# Mutations in a nanobody directed at a HigA2-like protein

The target was the HigA2-like helix-turn-helix domain-containing protein from Thiotrichaceae bacterium.

Target sequence: MTTHQTKSSGNVFADLGIEDSANFKIRAELMMAIDQWVHSSRLKQKDAAEILGIKQSRVSDLVNGKIDKFTVDFLINLLALTEQKVELKIKAA

Starting nanobody, numbered sequentially along the chain: QVQLVESGGGLVQAGGSLRLSCTASGYTGRFNNMAWYRQAPGKERELVAAIFSIGLAVYADSVKGRFTISRDNTKNTVSLQMDSLKPEDTAVYYCNAVRIDPDTDGTYNFWGQGTQVTVSS

This is the structural model for those sequences.
């Protein structure tokens, strides 16, 4: 077998011992969703910034992975403006 | 269907450099993250570095400042530049890619077969 797949719930932030790893994972996922929206819409950063109601420099920070500049609350509000909805699923540990 | 192929391993003297590359085929979307793991003889596999589709990179403390991970989302390629190599870096290095299936909520790991890196003193 040259490759295989297995189902996993891995969190690389937790694997490296990063504090608040669950929060980091959620922020990364939200940022990736917004980034995907920018790419799939073929928007320039200026145009994305106008739709999102933020400065172009904040769009640049988002698509370049500056995760420390964003909170979960802020990212959820941005995602709503991309015609996407966030669904929360909570699983027992 | 998804196939990860590593390249760039080999034998190098301490202080030297190597660049590993891994290309994923059989999937046209973007992986949520890609990573390099390594396993030395008699040890457990450990995460070396990971990089997300948005370019955020994270590193194990043992390689910070010496290794640099990068990815090309258009080709689903991840690379690991390894500088200032030490005998302790000797291991089989495995490429990993992670996909989240929105239909099943599943997180899927895909693994390459590994490439040997040997650092002589």
């Amino acid at each position: 077998m040259t490759t295989h797949q297995t189902k996993s719930s891995g969190n690389v932030f937790a694997d490296l011992g990063i504090e608040d790893s669950a929060n980091f994972k959620i922020r990364a996922e939200l940022m990736m969703a917004i980034d995907q929206w920018v790419h799939s819409s073929r928007l320039k950063q200026k145009d994305a910034a106008e739709i999102l109601g933020i400065k172009q420099s904040r769009v640049s920070d988002l698509v370049n992975g500056k995760i420390d500049k964003f909170t979960v609350d802020f990212l959820i509000n941005l995602l709503a403006l991309t015609e996407q909805k966030v669904e929360l699923k909570i699983k027992a540990a | 269907q998804v196939q990860l192929v590593e390249s760039g391993g080999g034998l190098v003297q301490a202080g030297g450099s190597l660049r590993l590359s891994c290309t994923a085929s059989g999937y046209t979307g973007r992986f949520n993250n890609m990573a390099w793991y390594r396993q030395a003889p008699g040890k457990e596999r450990e995460l070396v570095a990971a990089i997300f589709s948005i370019g955020l990179a994270v590193y194990a403390d043992s390689v910070k400042g010496r290794f640099t991970i990068s990815r090309d989302n258009t080709k689903n390629t991840v690379s690991l530049q390894m500088d200032s190599l030490k005998p302790e870096d000797t291991a089989v290095y495995y490429c990993n890619a992670v996909r989240i299936d929105p239909d099943t909520d599943g997180t899927y790991n895909f693994w390459g077969q590994g490439t040997q890196v040997t650092v002589s003193s």

All structures and binding changes described here were predicted by computation, and none was measured in the laboratory.

## The binder's CDR loops

The first step put tyrosine in place of the binder's Phe52 (CDR2) and leucine in place of Phe110 (CDR3). The predicted affinity trailed that of the parent, the best design so far and here the starting nanobody. Neither design could be placed reliably on the target, so no contact could explain the difference.

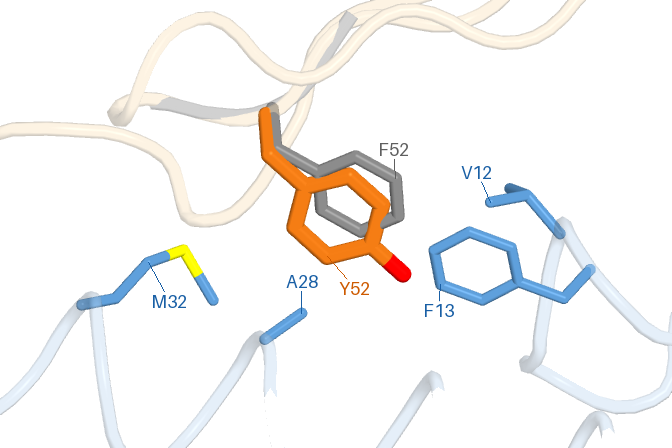
Tyrosine in place of Phe52 with target Val12, Phe13, Ala28 and Met32, the old side chain in gray, the new in orange and the target in blue. Here and below, any dashes link polar atoms that lie close in one sampled model; the text counts only contacts that most of the models share.

The second step introduced phenylalanine in place of Leu56 (CDR2) and tyrosine in place of Gly106 (CDR3). Judged against the parent, the variant's modelled hold was looser. Both mutations added aromatic bulk, but the binding position remained uncertain.

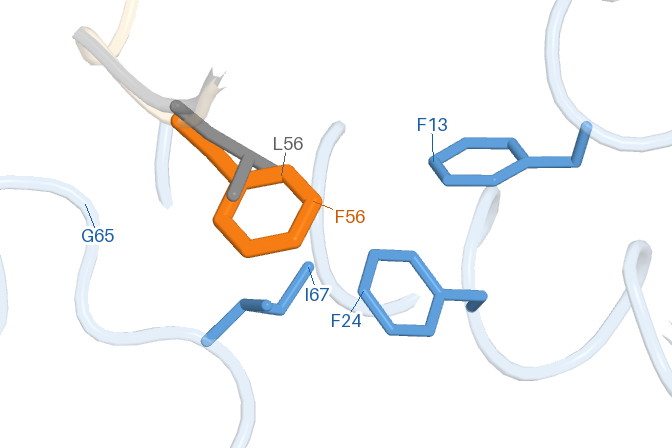
Phenylalanine in place of Leu56, with target Phe13, Phe24, Gly65 and Ile67.

Methionine in place of Phe52, with threonine in place of its neighbour Ser53, was expected to lower affinity. The pair traded a rigid ring for a flexible chain and added a branch beside it, without yielding a dependable complex.

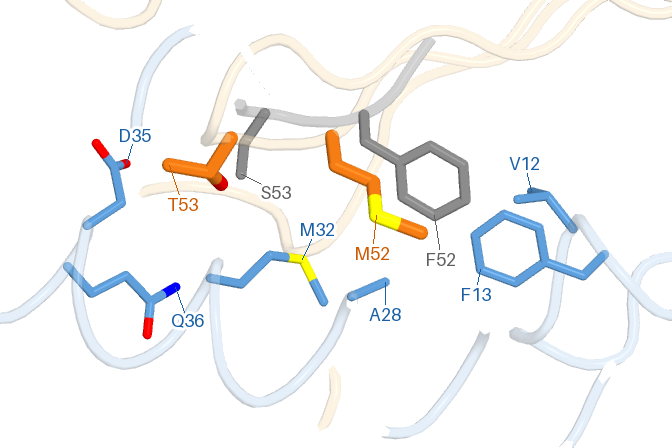
Methionine in place of Phe52 and threonine in place of Ser53, with target Phe13, Met32 and Asp35.

Taken together, tyrosine in place of Leu56 and glutamate in place of Tyr59 appeared to disfavor predicted binding. CDR2 gained a negative charge, but there were no trustworthy contacts by which to judge either mutation.

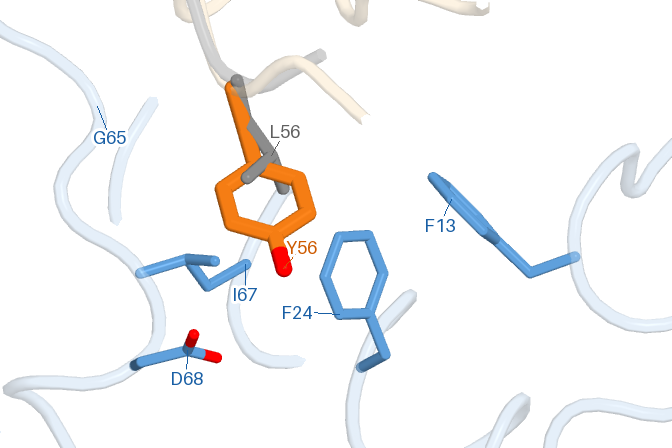
Tyrosine in place of Leu56, with target Phe13, Phe24, Ile67 and Asp68.

Lysine in place of Arg30 (CDR1), with phenylalanine again in place of Leu56, appeared detrimental to modelled binding. Lysine preserved the positive charge, so suspicion fell on the recurring ring at position 56, though the unresolved complex could not confirm it.

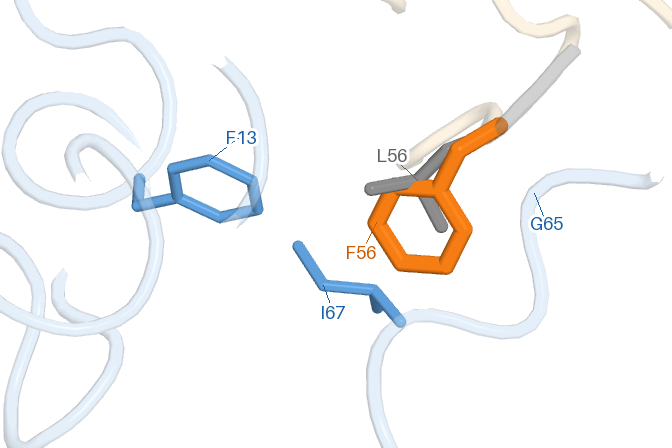
Phenylalanine in place of Leu56, with target Phe13, Gly65 and Ile67.

The predicted affinity conferred by methionine in place of Leu56 trailed that of the parent. This step isolated the position and, although the placement stayed unclear, suggested that hydrophobicity alone did not reproduce what leucine offered.

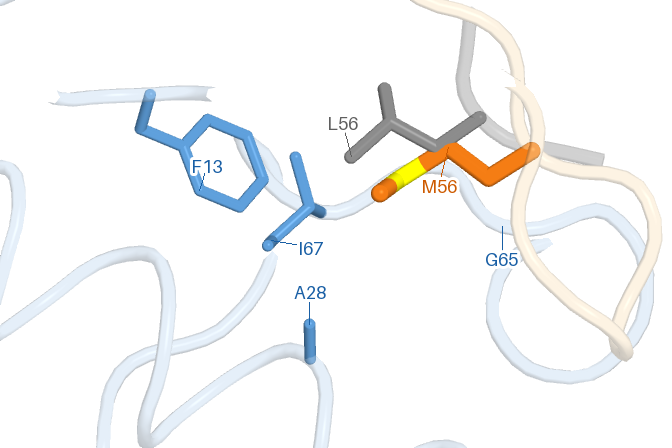
Methionine in place of Leu56, with target Phe13, Ala28, Gly65 and Ile67.

With alanine in place of Thr107 (CDR3), the computed hold was looser than the parent's. The mutation removed a hydroxyl and a methyl group, but neither could be assigned a partner on the target.

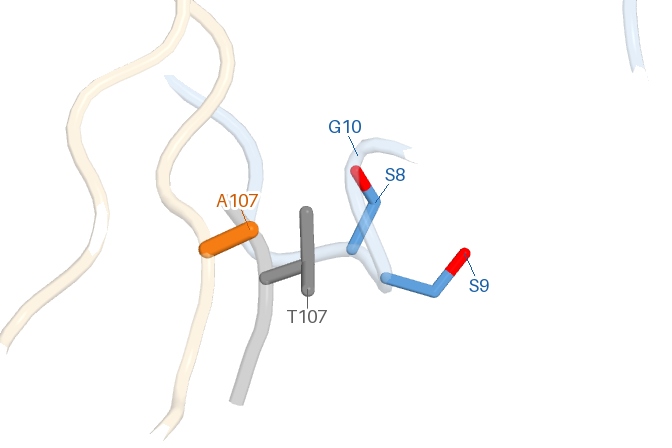
Alanine in place of Thr107, with target Ser8, Ser9 and Gly10.

Glycine in place of Phe52, alanine in place of Thr107 and phenylalanine in place of Tyr108 were together expected to lower affinity. Each mutation stripped away side-chain atoms, and again no credible complex emerged. The starting nanobody remained the parent.

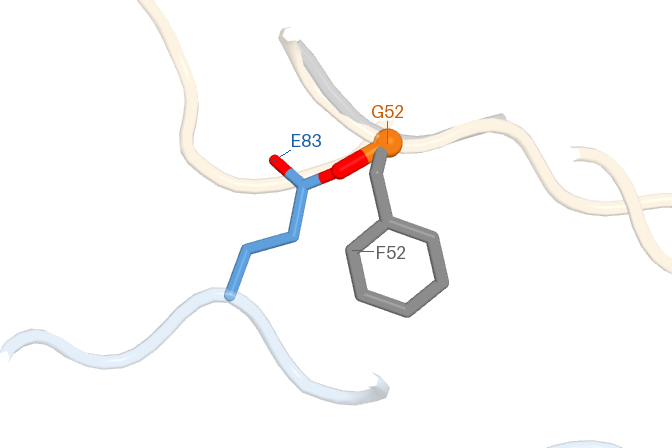
Glycine in place of Phe52 with target Glu83, the old binder laid onto the new pose.

Taken as a set, histidine in place of Arg30, glutamate in place of Asn32 (CDR1) and asparagine in place of Asp105 (CDR3) appeared to favor predicted binding. The variant adopted a defined position and became the parent. Glu32 lay against target Met32, presumably through its methylene groups, while Asn105 grazed target Lys89 and His30 found no lasting partner. No mutation could be credited individually.

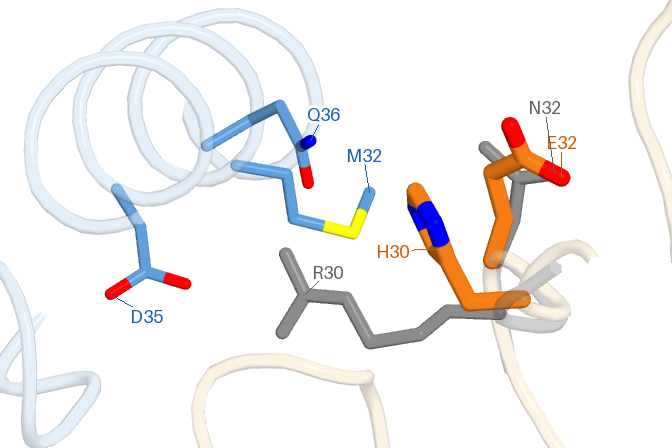
Histidine in place of Arg30 and glutamate in place of Asn32, with target Met32, Asp35 and Gln36.

## CDR2 and CDR3 against the target's helices and loops

Leucine in place of Ala50, tryptophan in place of Ser53 and valine in place of Leu56, all in CDR2, appeared strongly detrimental to predicted binding. In the parent, Ala50 rested on target Val12, Ser53 brushed target Met32, and Leu56 sat against target Phe13 and Ile67. The variant lost its defined position. The larger side chains may have crowded the interface, or the shorter valine may have fallen short of its partners.

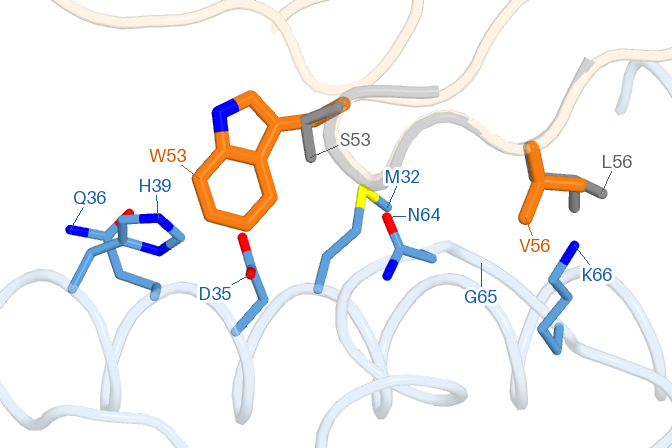
Tryptophan in place of Ser53 and valine in place of Leu56, with target Met32, Asp35 and Gly65, the variant laid onto the parent's pose.

The predicted affinity conferred by leucine in place of Ile54, threonine in place of Leu56 and glutamine in place of Val58 fell far below the parent's. Ile54 had nestled among target Met31, Met32, Asp35 and Gly65, with a main-chain hydrogen bond to the glycine, and Val58 had leaned on target Phe13 and Leu16. No reliable complex remained, plausibly because polar groups now faced a greasy surface, although the reshaping at position 54 may have contributed.

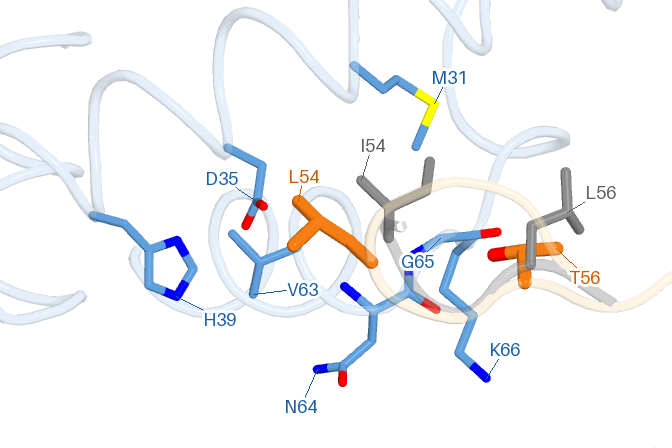
Leucine in place of Ile54 and threonine in place of Leu56, with target Met31, Asp35 and Gly65, the variant laid onto the parent's pose.

With proline in place of Phe52, histidine in place of Ser53 and glutamate in place of Asp103 (CDR3), the modelled hold was looser than the parent's, and the placement became uncertain. Phe52 had spanned target Val12, Phe13, Ala28 and Met32, whereas Ser53 was marginal and Asp103 had no consistent partner. Losing the ring was therefore the likeliest cause, since proline cannot cover the same hydrophobic area.

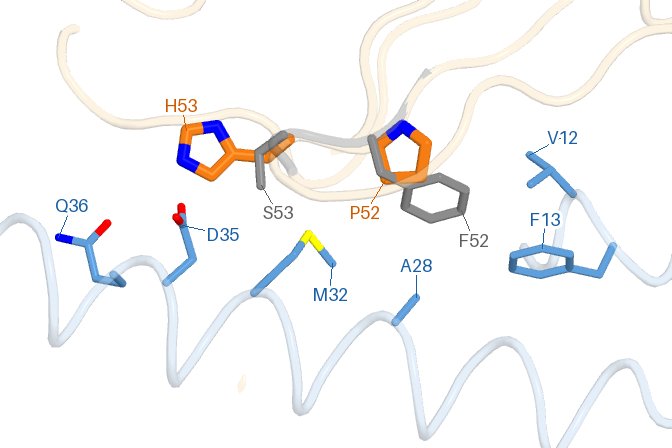
Proline in place of Phe52 and histidine in place of Ser53, with target Val12, Phe13, Ala28 and Met32, the variant laid onto the parent's pose.

Leucine in place of Ile100 (CDR3) was expected to leave affinity essentially intact, and the parent was retained. Isoleucine had only skimmed target Glu29 and leucine made no persistent contact, so the lost touch seemed to matter little.

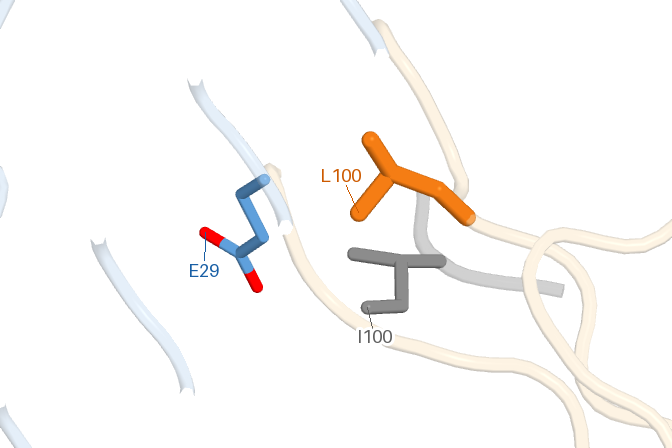
Leucine in place of Ile100, with target Glu29.

In combination, lysine in place of Leu56, asparagine in place of Val58 and aspartate in place of Thr104 (CDR3) appeared to disfavor predicted binding heavily. The complex was no longer well defined. Thr104 had made glancing contact with target Lys89 and Lys91, which might suit an acid. Any such benefit was probably outweighed by setting charged and polar groups against target Phe13, Leu16 and Ile67.

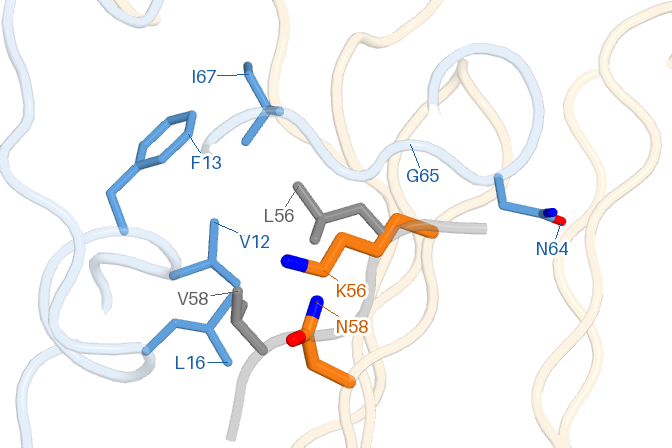
Lysine in place of Leu56 and asparagine in place of Val58, with target Phe13, Leu16 and Ile67.

## The hydrophobic patch and its polar rim

Arginine in place of His30, with glutamate in place of Val98 (CDR3), appeared beneficial to predicted binding, and both passed into the new parent. Where histidine had been unengaged, the restored arginine formed a salt bridge with target Asp35 and a hydrogen bond to target Gln36. Glu98 just reached target Gly10, which valine had not, while the binder's Phe52 lost contact with target Ala28. The long, positively charged arginine was the more plausible source of the gain, though it was not tested alone.

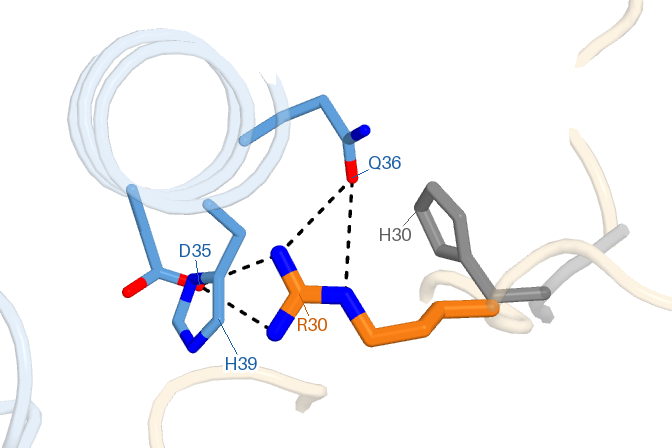
Arginine in place of His30, with target Asp35, Gln36 and His39.

The predicted affinity conferred by alanine in place of Leu56 and isoleucine in place of Thr107 trailed the parent's by a wide margin, and the variant had no settled position. Thr107 had lacked a stable partner in this parent, whereas alanine probably left a gap beside target Phe13 and Ile67. Every variant lacking Leu56 had fared worse, suggesting a need for leucine's particular size and shape.

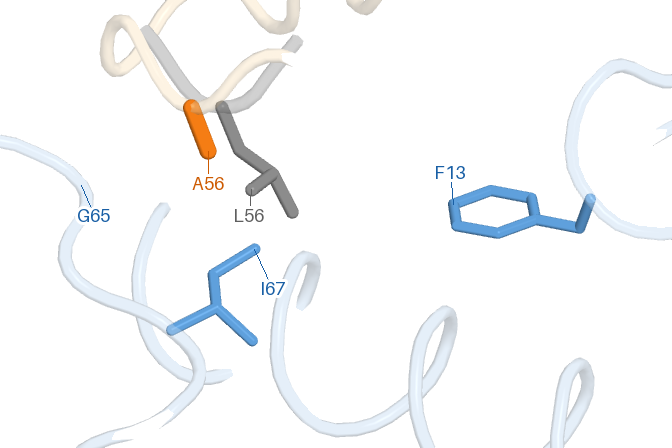
Alanine in place of Leu56, with target Phe13, Gly65 and Ile67.

With phenylalanine in place of Val58, the computed hold was looser than the parent's. Valine had fitted against target Phe13 and Leu16, but the variant could not be positioned with confidence. Since the side chain stayed hydrophobic, the ring was probably too large for the site.

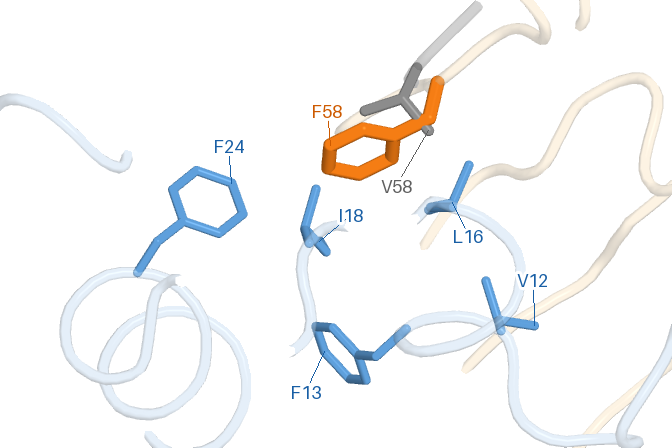
Phenylalanine in place of Val58, with target Val12, Phe13, Leu16 and Ile18.

Isoleucine in place of Asn33 (CDR1) was expected to raise affinity greatly, and this variant became the parent. Both residues touched target Val12 only lightly, but the binder's Phe52 regained its contact with target Ala28. These contacts hardly accounted for so large an effect. Isoleucine may have spared an amide from burial at the edge of the hydrophobic patch, or steadied Phe52.

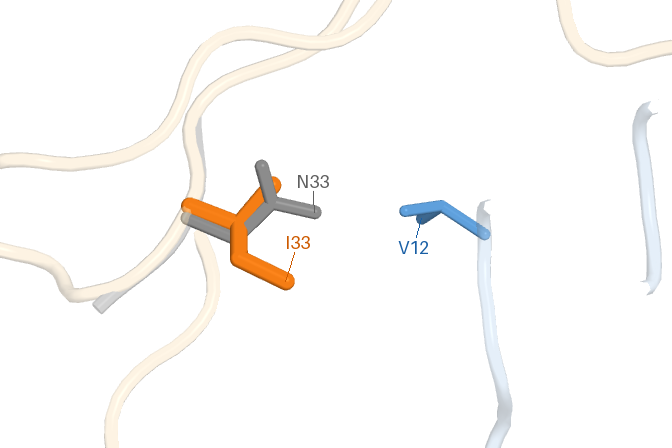
Isoleucine in place of Asn33, with target Val12.

Taken together, serine in place of Ala50, phenylalanine in place of Tyr59 and tyrosine in place of Phe110 appeared to disfavor predicted binding, so the parent was kept. Position 50 still met target Val12 and position 59 still grazed target Leu16, but Tyr110 lost the contact that Phe110 had made with target Gln5. Either that loss or the serine hydroxyl beside a nonpolar residue could have been responsible.

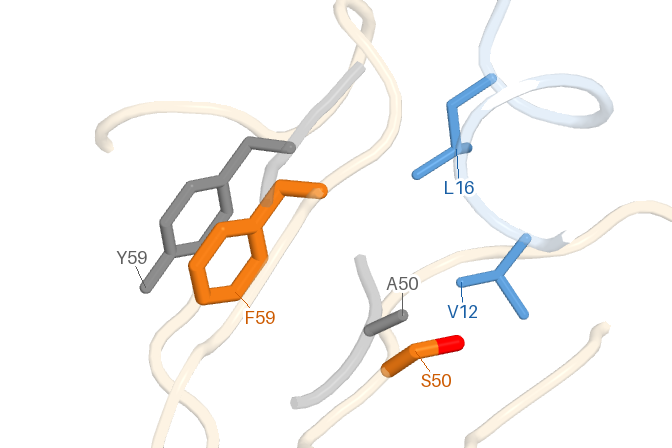
Serine in place of Ala50 and phenylalanine in place of Tyr59, with target Val12 and Leu16.

## The overall interface

The best design arose in the step that introduced Ile33. It had a confidently modelled interface and was predicted to bind far better than the starting nanobody, from which it differed by glutamate in place of Asn32, isoleucine in place of Asn33, glutamate in place of Val98 and asparagine in place of Asp105.

Its sequence was: QVQLVESGGGLVQAGGSLRLSCTASGYTGRFEIMAWYRQAPGKERELVAAIFSIGLAVYADSVKGRFTISRDNTKNTVSLQMDSLKPEDTAVYYCNAERIDPDTNGTYNFWGQGTQVTVSS

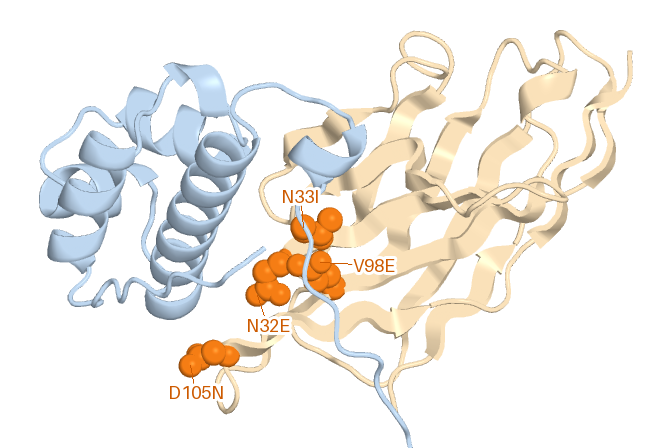
The whole final complex, with the target in pale blue, the binder in pale orange and the side chains that differ from the start as orange spheres.

The predictions favored a close-fitting hydrophobic CDR2 above all. The binder's Phe52 covered target Val12, Phe13, Ala28 and Met32, and Ile54 lay by target Met31 and Met32 while hydrogen-bonding to the Gly65 backbone. Leu56 met target Phe13 and Ile67, and the compact Val58 met target Phe13, Leu16 and Ile18. The binder's small Ala50 and framework Leu47 added further cover for target Val12, beside which isoleucine was strongly preferred to asparagine at position 33.

At the rim, the models favored a design with Arg30 paired to target Asp35 and lying against His39, and with Glu32 on target Met32. CDR3 ran along the target's N-terminal loop, where the binder's Thr107 and Asn109 made main-chain hydrogen bonds to Ser8 and Thr6 respectively, and the rings of Tyr108 and Phe110 rested on Gln5.

The predictions argued against replacing Leu56, removing the ring at position 52, enlarging Val58, or putting polar side chains into the hydrophobic patch, although much of this evidence came from combined mutations.